A nanobody against an alphaproteobacterial thioesterase domain protein

The target was a thioesterase domain-containing protein from Alphaproteobacteria, with this sequence: MSPSEPSPPRPRPRSRAEFAAFIEVSTRWSDNDAYGHMNNAAYYTFFDTAVTSWLLQQGLPTSPGETLLFVAETGCRYFSEIGFPDRVTVGLRIARLGSSSIAYDIALFRNEDDIAAAEGVFVHVHVSAETRRPVPLPDGLRAILERIVR

The site comprised a helical face, the neighboring strands and a loop between them. The nanobody began as: ELQLVESGGGLVQAGGSLTVSCAASGRTSSIYVMGWSRQAPGKERELVAGILRDGTTVYADSVKGRFTISRDNAKNTLYLQMNSLKPEDTAMYYCAAMIDRGGGHTLALEFDYWGQGTQVTVSG

Predicted structure:
Amino acid sequence: MSPSEPSPPRPRPRSRAEFAAFIEVSTRWSDNDAYGHMNNAAYYTFFDTAVTSWLLQQGLPTSPGETLLFVAETGCRYFSEIGFPDRVTVGLRIARLGSSSIAYDIALFRNEDDIAAAEGVFVHVHVSAETRRPVPLPDGLRAILERIVR
Amino acid sequence: ELQLVESGGGLVQAGGSLTVSCAASGRTSSIYVMGWSRQAPGKERELVAGILRDGTTVYADSVKGRFTISRDNAKNTLYLQMNSLKPEDTAMYYCAAMIDRGGGHTLALEFDYWGQGTQVTVSG
């Protein structure tokens, strides 16, 4: 390897200590691919489930009305294998709050492991249900999200 | 159209147990989340427990370890088993449901359907 040309940094898996909220999710036999590993589509379902579950735990503390959270971006990076019957703990934190957007950092921890097996990005945009145009995050929701900014 | 009907509330001594039920009827296949919220006199309504379509459960910190939410999909019935009840658990308990609005690409910020509630009273 040439010492004069550094490789791009590899992302390093994060530990549980780097996250602020945790949701437990069970794996299912049907989540596995033919090789006994969790298929890629299941990871995104875990992201949605974890974010929804956390918001529910906070009581969905927003103004009632005709607005929605729209998923504008998702992505996943894999570090090690997960598969049924592993237990999965999803770690969440807020990476960035915009006027209308919420960027989450998400990590999947297998069983009792302290280091993430997978990490994701997940972006919600707050929109009018009617027009689908961005609208500001309600103050109540912003206050709750600020508790898990890291 | 979705309808939710609670039952099983009542008077119970502190330390006791009670199960409340919620029968769902109508367009139950569209449900993404079901949950239990409670409202004590003079307090805001708060989510107590929820269960997602995939079976994932959530609990308020005040009830975790004492309450268990479950659902019988064949009967379209939601349950809340409440153990180690305390006087502060006294409230009207409401069943609620959120419908799926886009296969996980959108999330409503409130429950779409509510039952009429069932009263739970815990005496010391």

Residues are numbered sequentially along each chain, not by an antibody scheme. Initially, CDR1 and CDR2 lay against Thr49, Thr52, Ser53 and Leu56 of the target helix, while CDR3 paired through its backbone with the target strand at Leu69 and Val71. All structures and binding outcomes here were computed predictions, and none was measured experimentally.

1. The first design, Asp54→Gly/His105→Gly, was favored by the calculation and became the parent sequence. In CDR2, position 54 gave up a salt bridge to target Arg28 and a hydrogen bond to Thr49. In CDR3, position 105 traded backbone pairing with target Val71 for a backbone hydrogen bond to His124, and binder Thr106 now bonded to the Val71 backbone. This design alone could not apportion the credit.

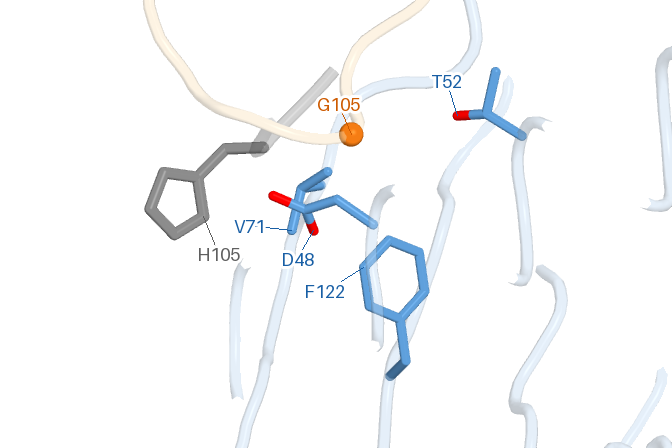
His105→Gly near target Asp48, Thr52, Val71 and Phe122, with the old binder laid onto the new pose, the old side chain gray, the new residue orange and the target blue. These views use one predicted model apiece and draw its polar contacts as dashes; only those that persist from model to model count as bonds in the text.

2. With the reversion Gly105→His, the modelled interface deteriorated. Histidine packed against target Val71 and recovered its backbone pairing, but the bond to target His124 disappeared, as did the one from binder Thr106 to Val71. Glycine at 105 was therefore preferred in its own right.

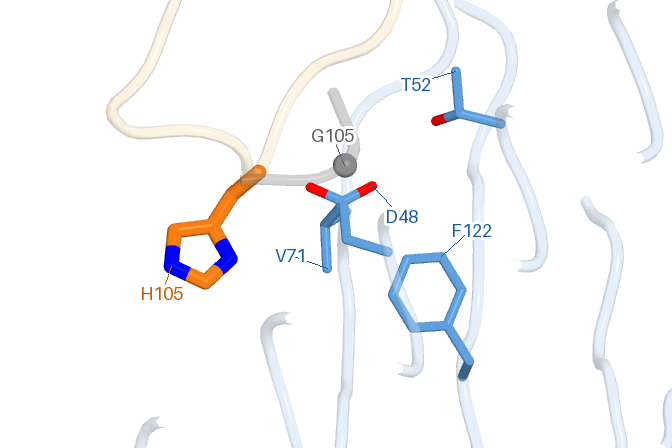
Gly105→His beside target Asp48, Thr52, Val71 and Phe122.

3. Gly105→Leu made the nanobody less likely to bind, by the model. Leucine set its nonpolar side chain against target Asp48, a poor chemical match, and the same two hydrogen bonds were lost.

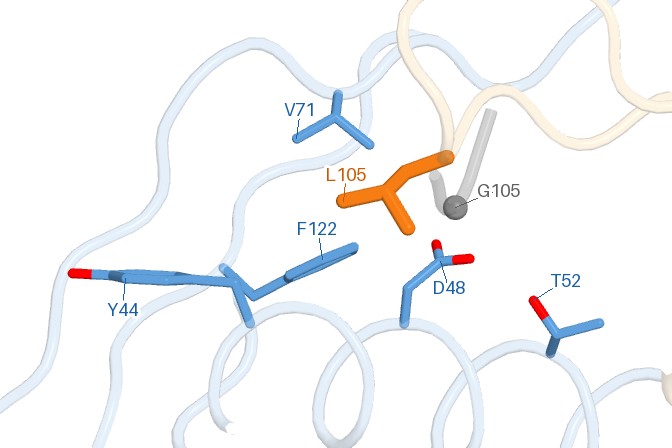
Gly105→Leu with target Tyr44, Asp48, Thr52, Val71 and Phe122.

4. Gly105→Phe was also disfavored. The ring reached target Asp48 and Val71, but again at the cost of both bonds. Three different side chains had now fared worse than none, suggesting that the loop needed glycine's small size or backbone freedom.

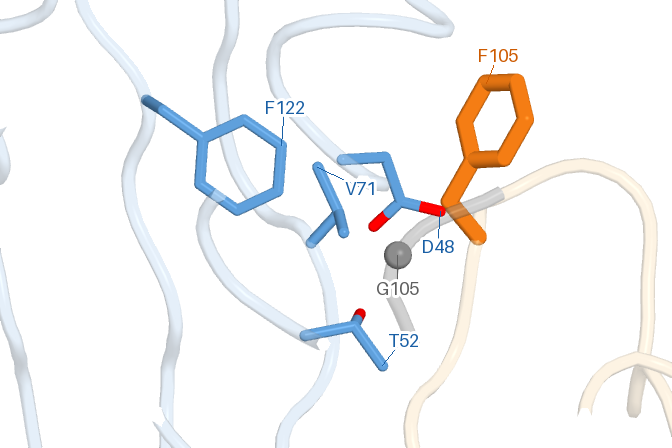
Gly105→Phe among target Asp48, Thr52, Val71 and Phe122.

5. Ala108→Arg, in CDR3, improved the modelled interface and was carried forward. Alanine had only grazed target Leu60, Thr67 and Leu68. Arginine formed a salt bridge with target Glu66 and lay against Leu68, a setting suited to both its charged tip and its aliphatic stem.

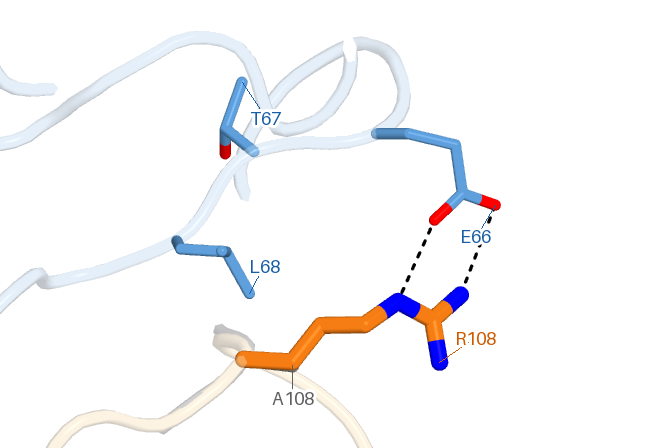
Ala108→Arg alongside target Glu66, Thr67 and Leu68.

6. The CDR3 pair Gly105→Ala/Leu107→Met was strongly disfavored by the calculation. Methionine kept the backbone pairing with target Leu69 and added contact with Thr52. Alanine lost the bond to target His124, and binder Thr106 lost its bond to Val71. This echoed the earlier mutations at 105, although methionine may have shared the blame.

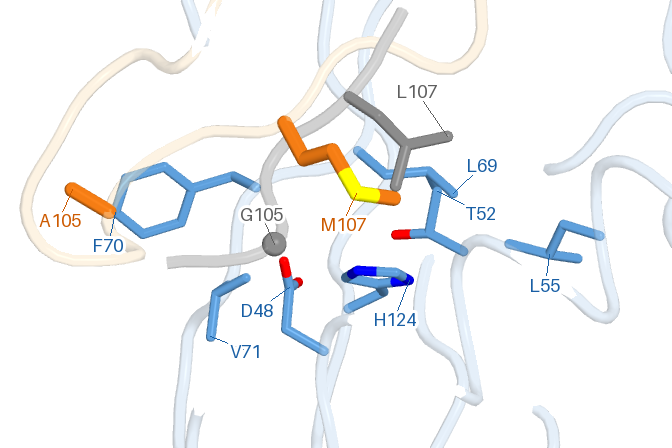
Gly105→Ala/Leu107→Met with target residues including Thr52, Leu69, Val71 and His124.

7. Glu110→Lys left the prediction essentially unchanged, and the parent sequence was kept. This CDR3 glutamate had scarcely reached target Leu60, whereas lysine made a salt bridge with Glu66. Perhaps that carboxylate, already paired with binder Arg108, had little to offer a second partner.

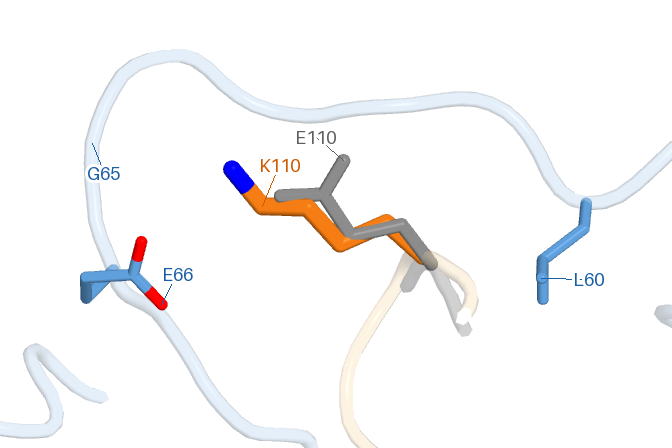
Glu110→Lys near target Leu60, Gly65 and Glu66.

8. After Gly104→Ala in CDR3, the modelled interface deteriorated. Both residues made only glancing contact with target Asp48 and Val71, but binder Thr106 lost its hydrogen bond to the Val71 backbone. The added methyl probably acted through the shape of the loop.

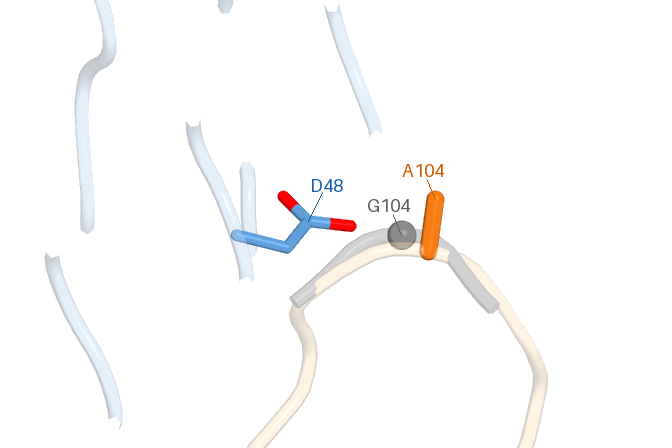
Gly104→Ala next to target Asp48.

9. The calculation disfavored Arg108→Gln. Glutamine still rested on target Leu68 but, being neutral, could not keep the salt bridge with Glu66. This pointed to charge as an important part of arginine's advantage.

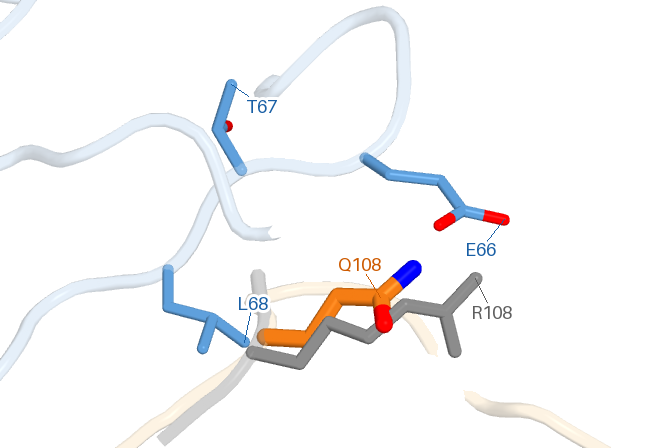
Arg108→Gln with target Glu66, Thr67 and Leu68.

10. The Val33→Tyr/Glu110→Phe design was less likely to bind, by the model. Tyrosine in CDR1 retained valine's contact with target Leu56, and phenylalanine met target Glu66 and Thr67. However, the pose shifted, separating binder Tyr32 from target Thr52 and framework Leu47 from target Leu56. Either larger side chain could have displaced the nanobody.

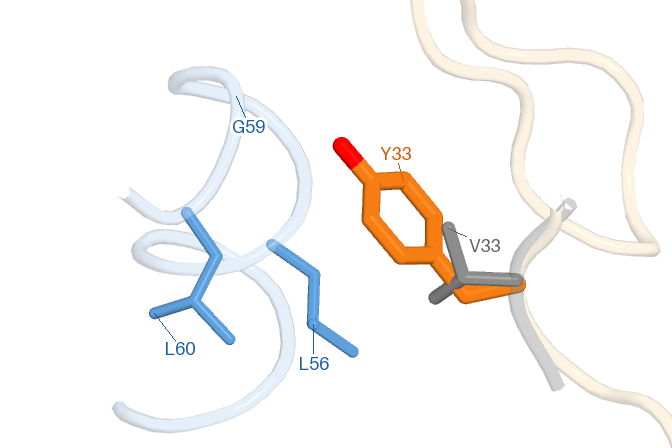
Val33→Tyr near target Leu56, Gly59 and Leu60, with the old binder laid onto the new pose.

11. Tyr32→Lys, in CDR1, was favored by the calculation and joined the parent sequence. Lysine gave up tyrosine's hydrogen bond to target Thr52 but still packed there, and it added a salt bridge to Asp48, the likely source of the gain. Binder Phe111 also picked up contacts with target Leu56 and Leu60. The bond from binder Thr106 to target Val71 vanished here too, so it was evidently dispensable.

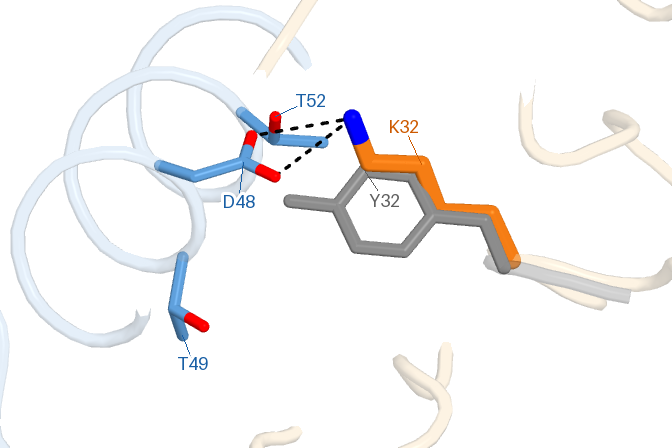
Tyr32→Lys beside target Asp48, Thr49 and Thr52.

12. With Leu52→Gln/Gly54→Tyr in CDR2, the modelled interface deteriorated sharply. Glutamine hydrogen-bonded to target Ser53 and the Thr49 backbone but lost leucine's contact with Thr52. Tyrosine spread over target Val25, Arg28, Thr45 and Phe46 and bonded to Asp31. Meanwhile, CDR3 lost packing contacts with target Leu68, Leu69 and Leu141, which may have outweighed the local gains.

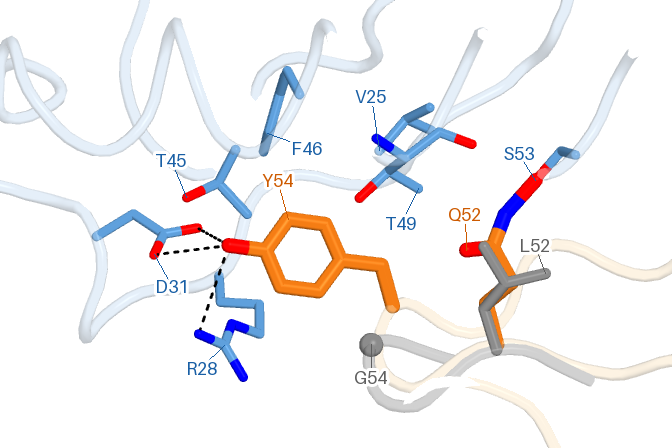
Leu52→Gln/Gly54→Tyr with target residues including Arg28, Asp31, Phe46, Thr49 and Ser53.

13. Gly103→Asn/Gly105→Arg made binding far less likely, by the model. Asparagine found no lasting partner, and arginine exchanged the bond to target His124 for backbone pairing with Val71. Binder Lys32 came away from target Thr52, and binder Arg101 and Arg108 from target Leu68. The result fitted a need for glycine at 105, though the two CDR3 mutations were not separated.

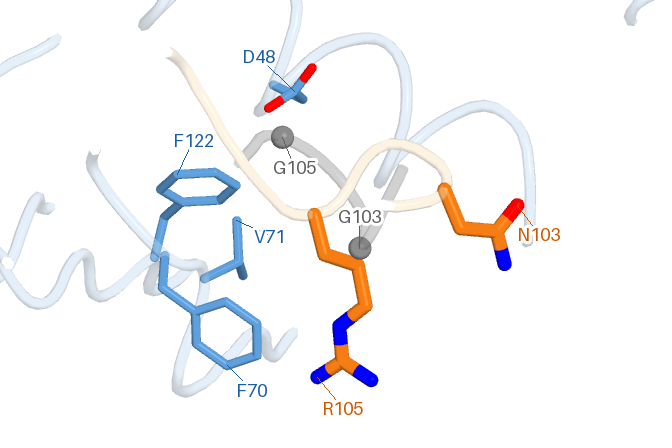
Gly103→Asn/Gly105→Arg near target Asp48, Phe70, Val71 and Phe122.

14. Gly54→Arg was disfavored by the calculation. Where glycine had made almost no contact, arginine formed a salt bridge with target Asp31, bonded to the Ser26 backbone and packed against Arg28, Thr45 and Phe46. Repulsion from target Arg28 may have offset these gains, along with the contacts lost between binder Thr56 and target Thr49 and between binder Phe111 and target Leu56.

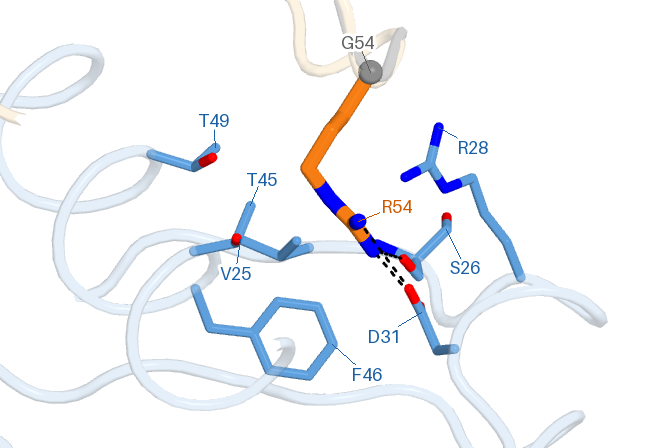
Gly54→Arg among target Ser26, Arg28, Asp31, Thr45 and Phe46.

15. Thr106→Tyr, in CDR3, caused a large deterioration in the modelled interface. The ring kept threonine's contact with target Leu68 and extended to Phe70, while binder Gly105 paired with the target backbone at Val71. Yet binder Lys32, Val58 and Arg101 lost their packing against target Thr52, Leu56 and Leu68, respectively. Accommodating the ring seemed to loosen all three CDRs.

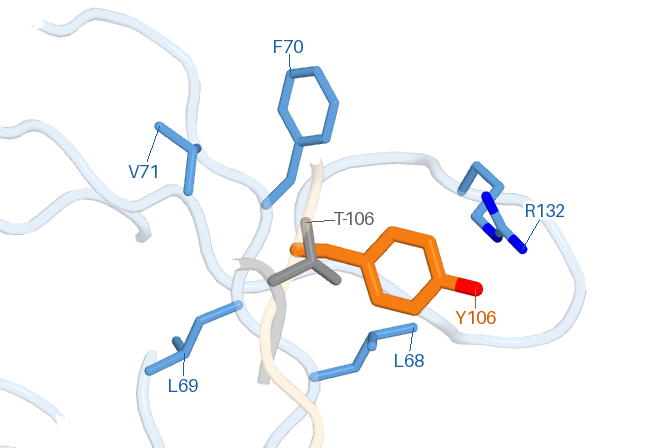
Thr106→Tyr alongside target Leu68, Leu69, Phe70, Val71 and Arg132.

16. Leu52→Thr/Thr106→Phe was strongly disfavored. The shorter side chain at binder position 52 held target Thr49 but no longer reached target Thr52. Phenylalanine contacted target Leu68, Phe70 and Arg132, while binder Lys32 and Arg101 lost the same packing as in the previous design. That resemblance suggested a problem with aromatic bulk at 106, without excluding a cost at 52.

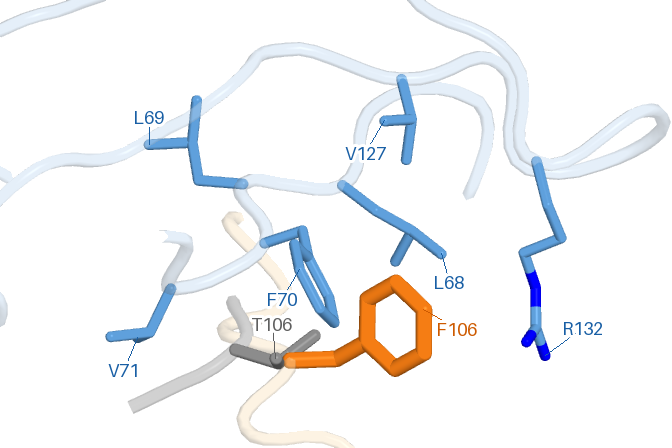
Thr106→Phe with target residues including Leu68, Phe70, Val127 and Arg132.

The best overall was design 11, carrying Tyr32→Lys/Asp54→Gly/His105→Gly/Ala108→Arg. By the model, it was far more likely to bind than the starting nanobody. Its sequence was: ELQLVESGGGLVQAGGSLTVSCAASGRTSSIKVMGWSRQAPGKERELVAGILRGGTTVYADSVKGRFTISRDNAKNTLYLQMNSLKPEDTAMYYCAAMIDRGGGGTLRLEFDYWGQGTQVTVSG

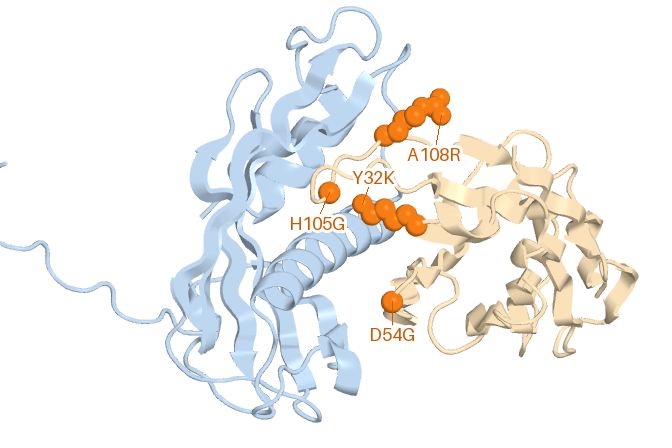
The final complex, with the target pale blue, the binder pale orange and side chains that differ from the start shown as orange spheres.

Against this target, the predictions favored a CDR3 running along the strand, with the backbone of binder Leu107 bonded to target Leu69 and that of binder Gly105 to target His124. They also favored two long, positive side chains that combined packing with a salt bridge: binder Lys32 for target Asp48, and binder Arg108 for target Glu66. Nonpolar side chains carried much of the rest. Binder Val33, Leu47, Val58 and Phe111 surrounded target Leu56, binder Leu52 covered target Thr49 and Thr52, and binder Leu109 met target Leu69 and Leu141.

The calculation argued against replacing the binder's glycines at 104 and 105, putting an aromatic ring in place of Thr106, or removing the charge at 108. Designs with a large residue at 54 also fared worse, and an extra positive charge at 110 brought no benefit. New local contacts often came at the expense of packing elsewhere, so the predictions favored keeping the binder compact at 54 and from 104 to 106.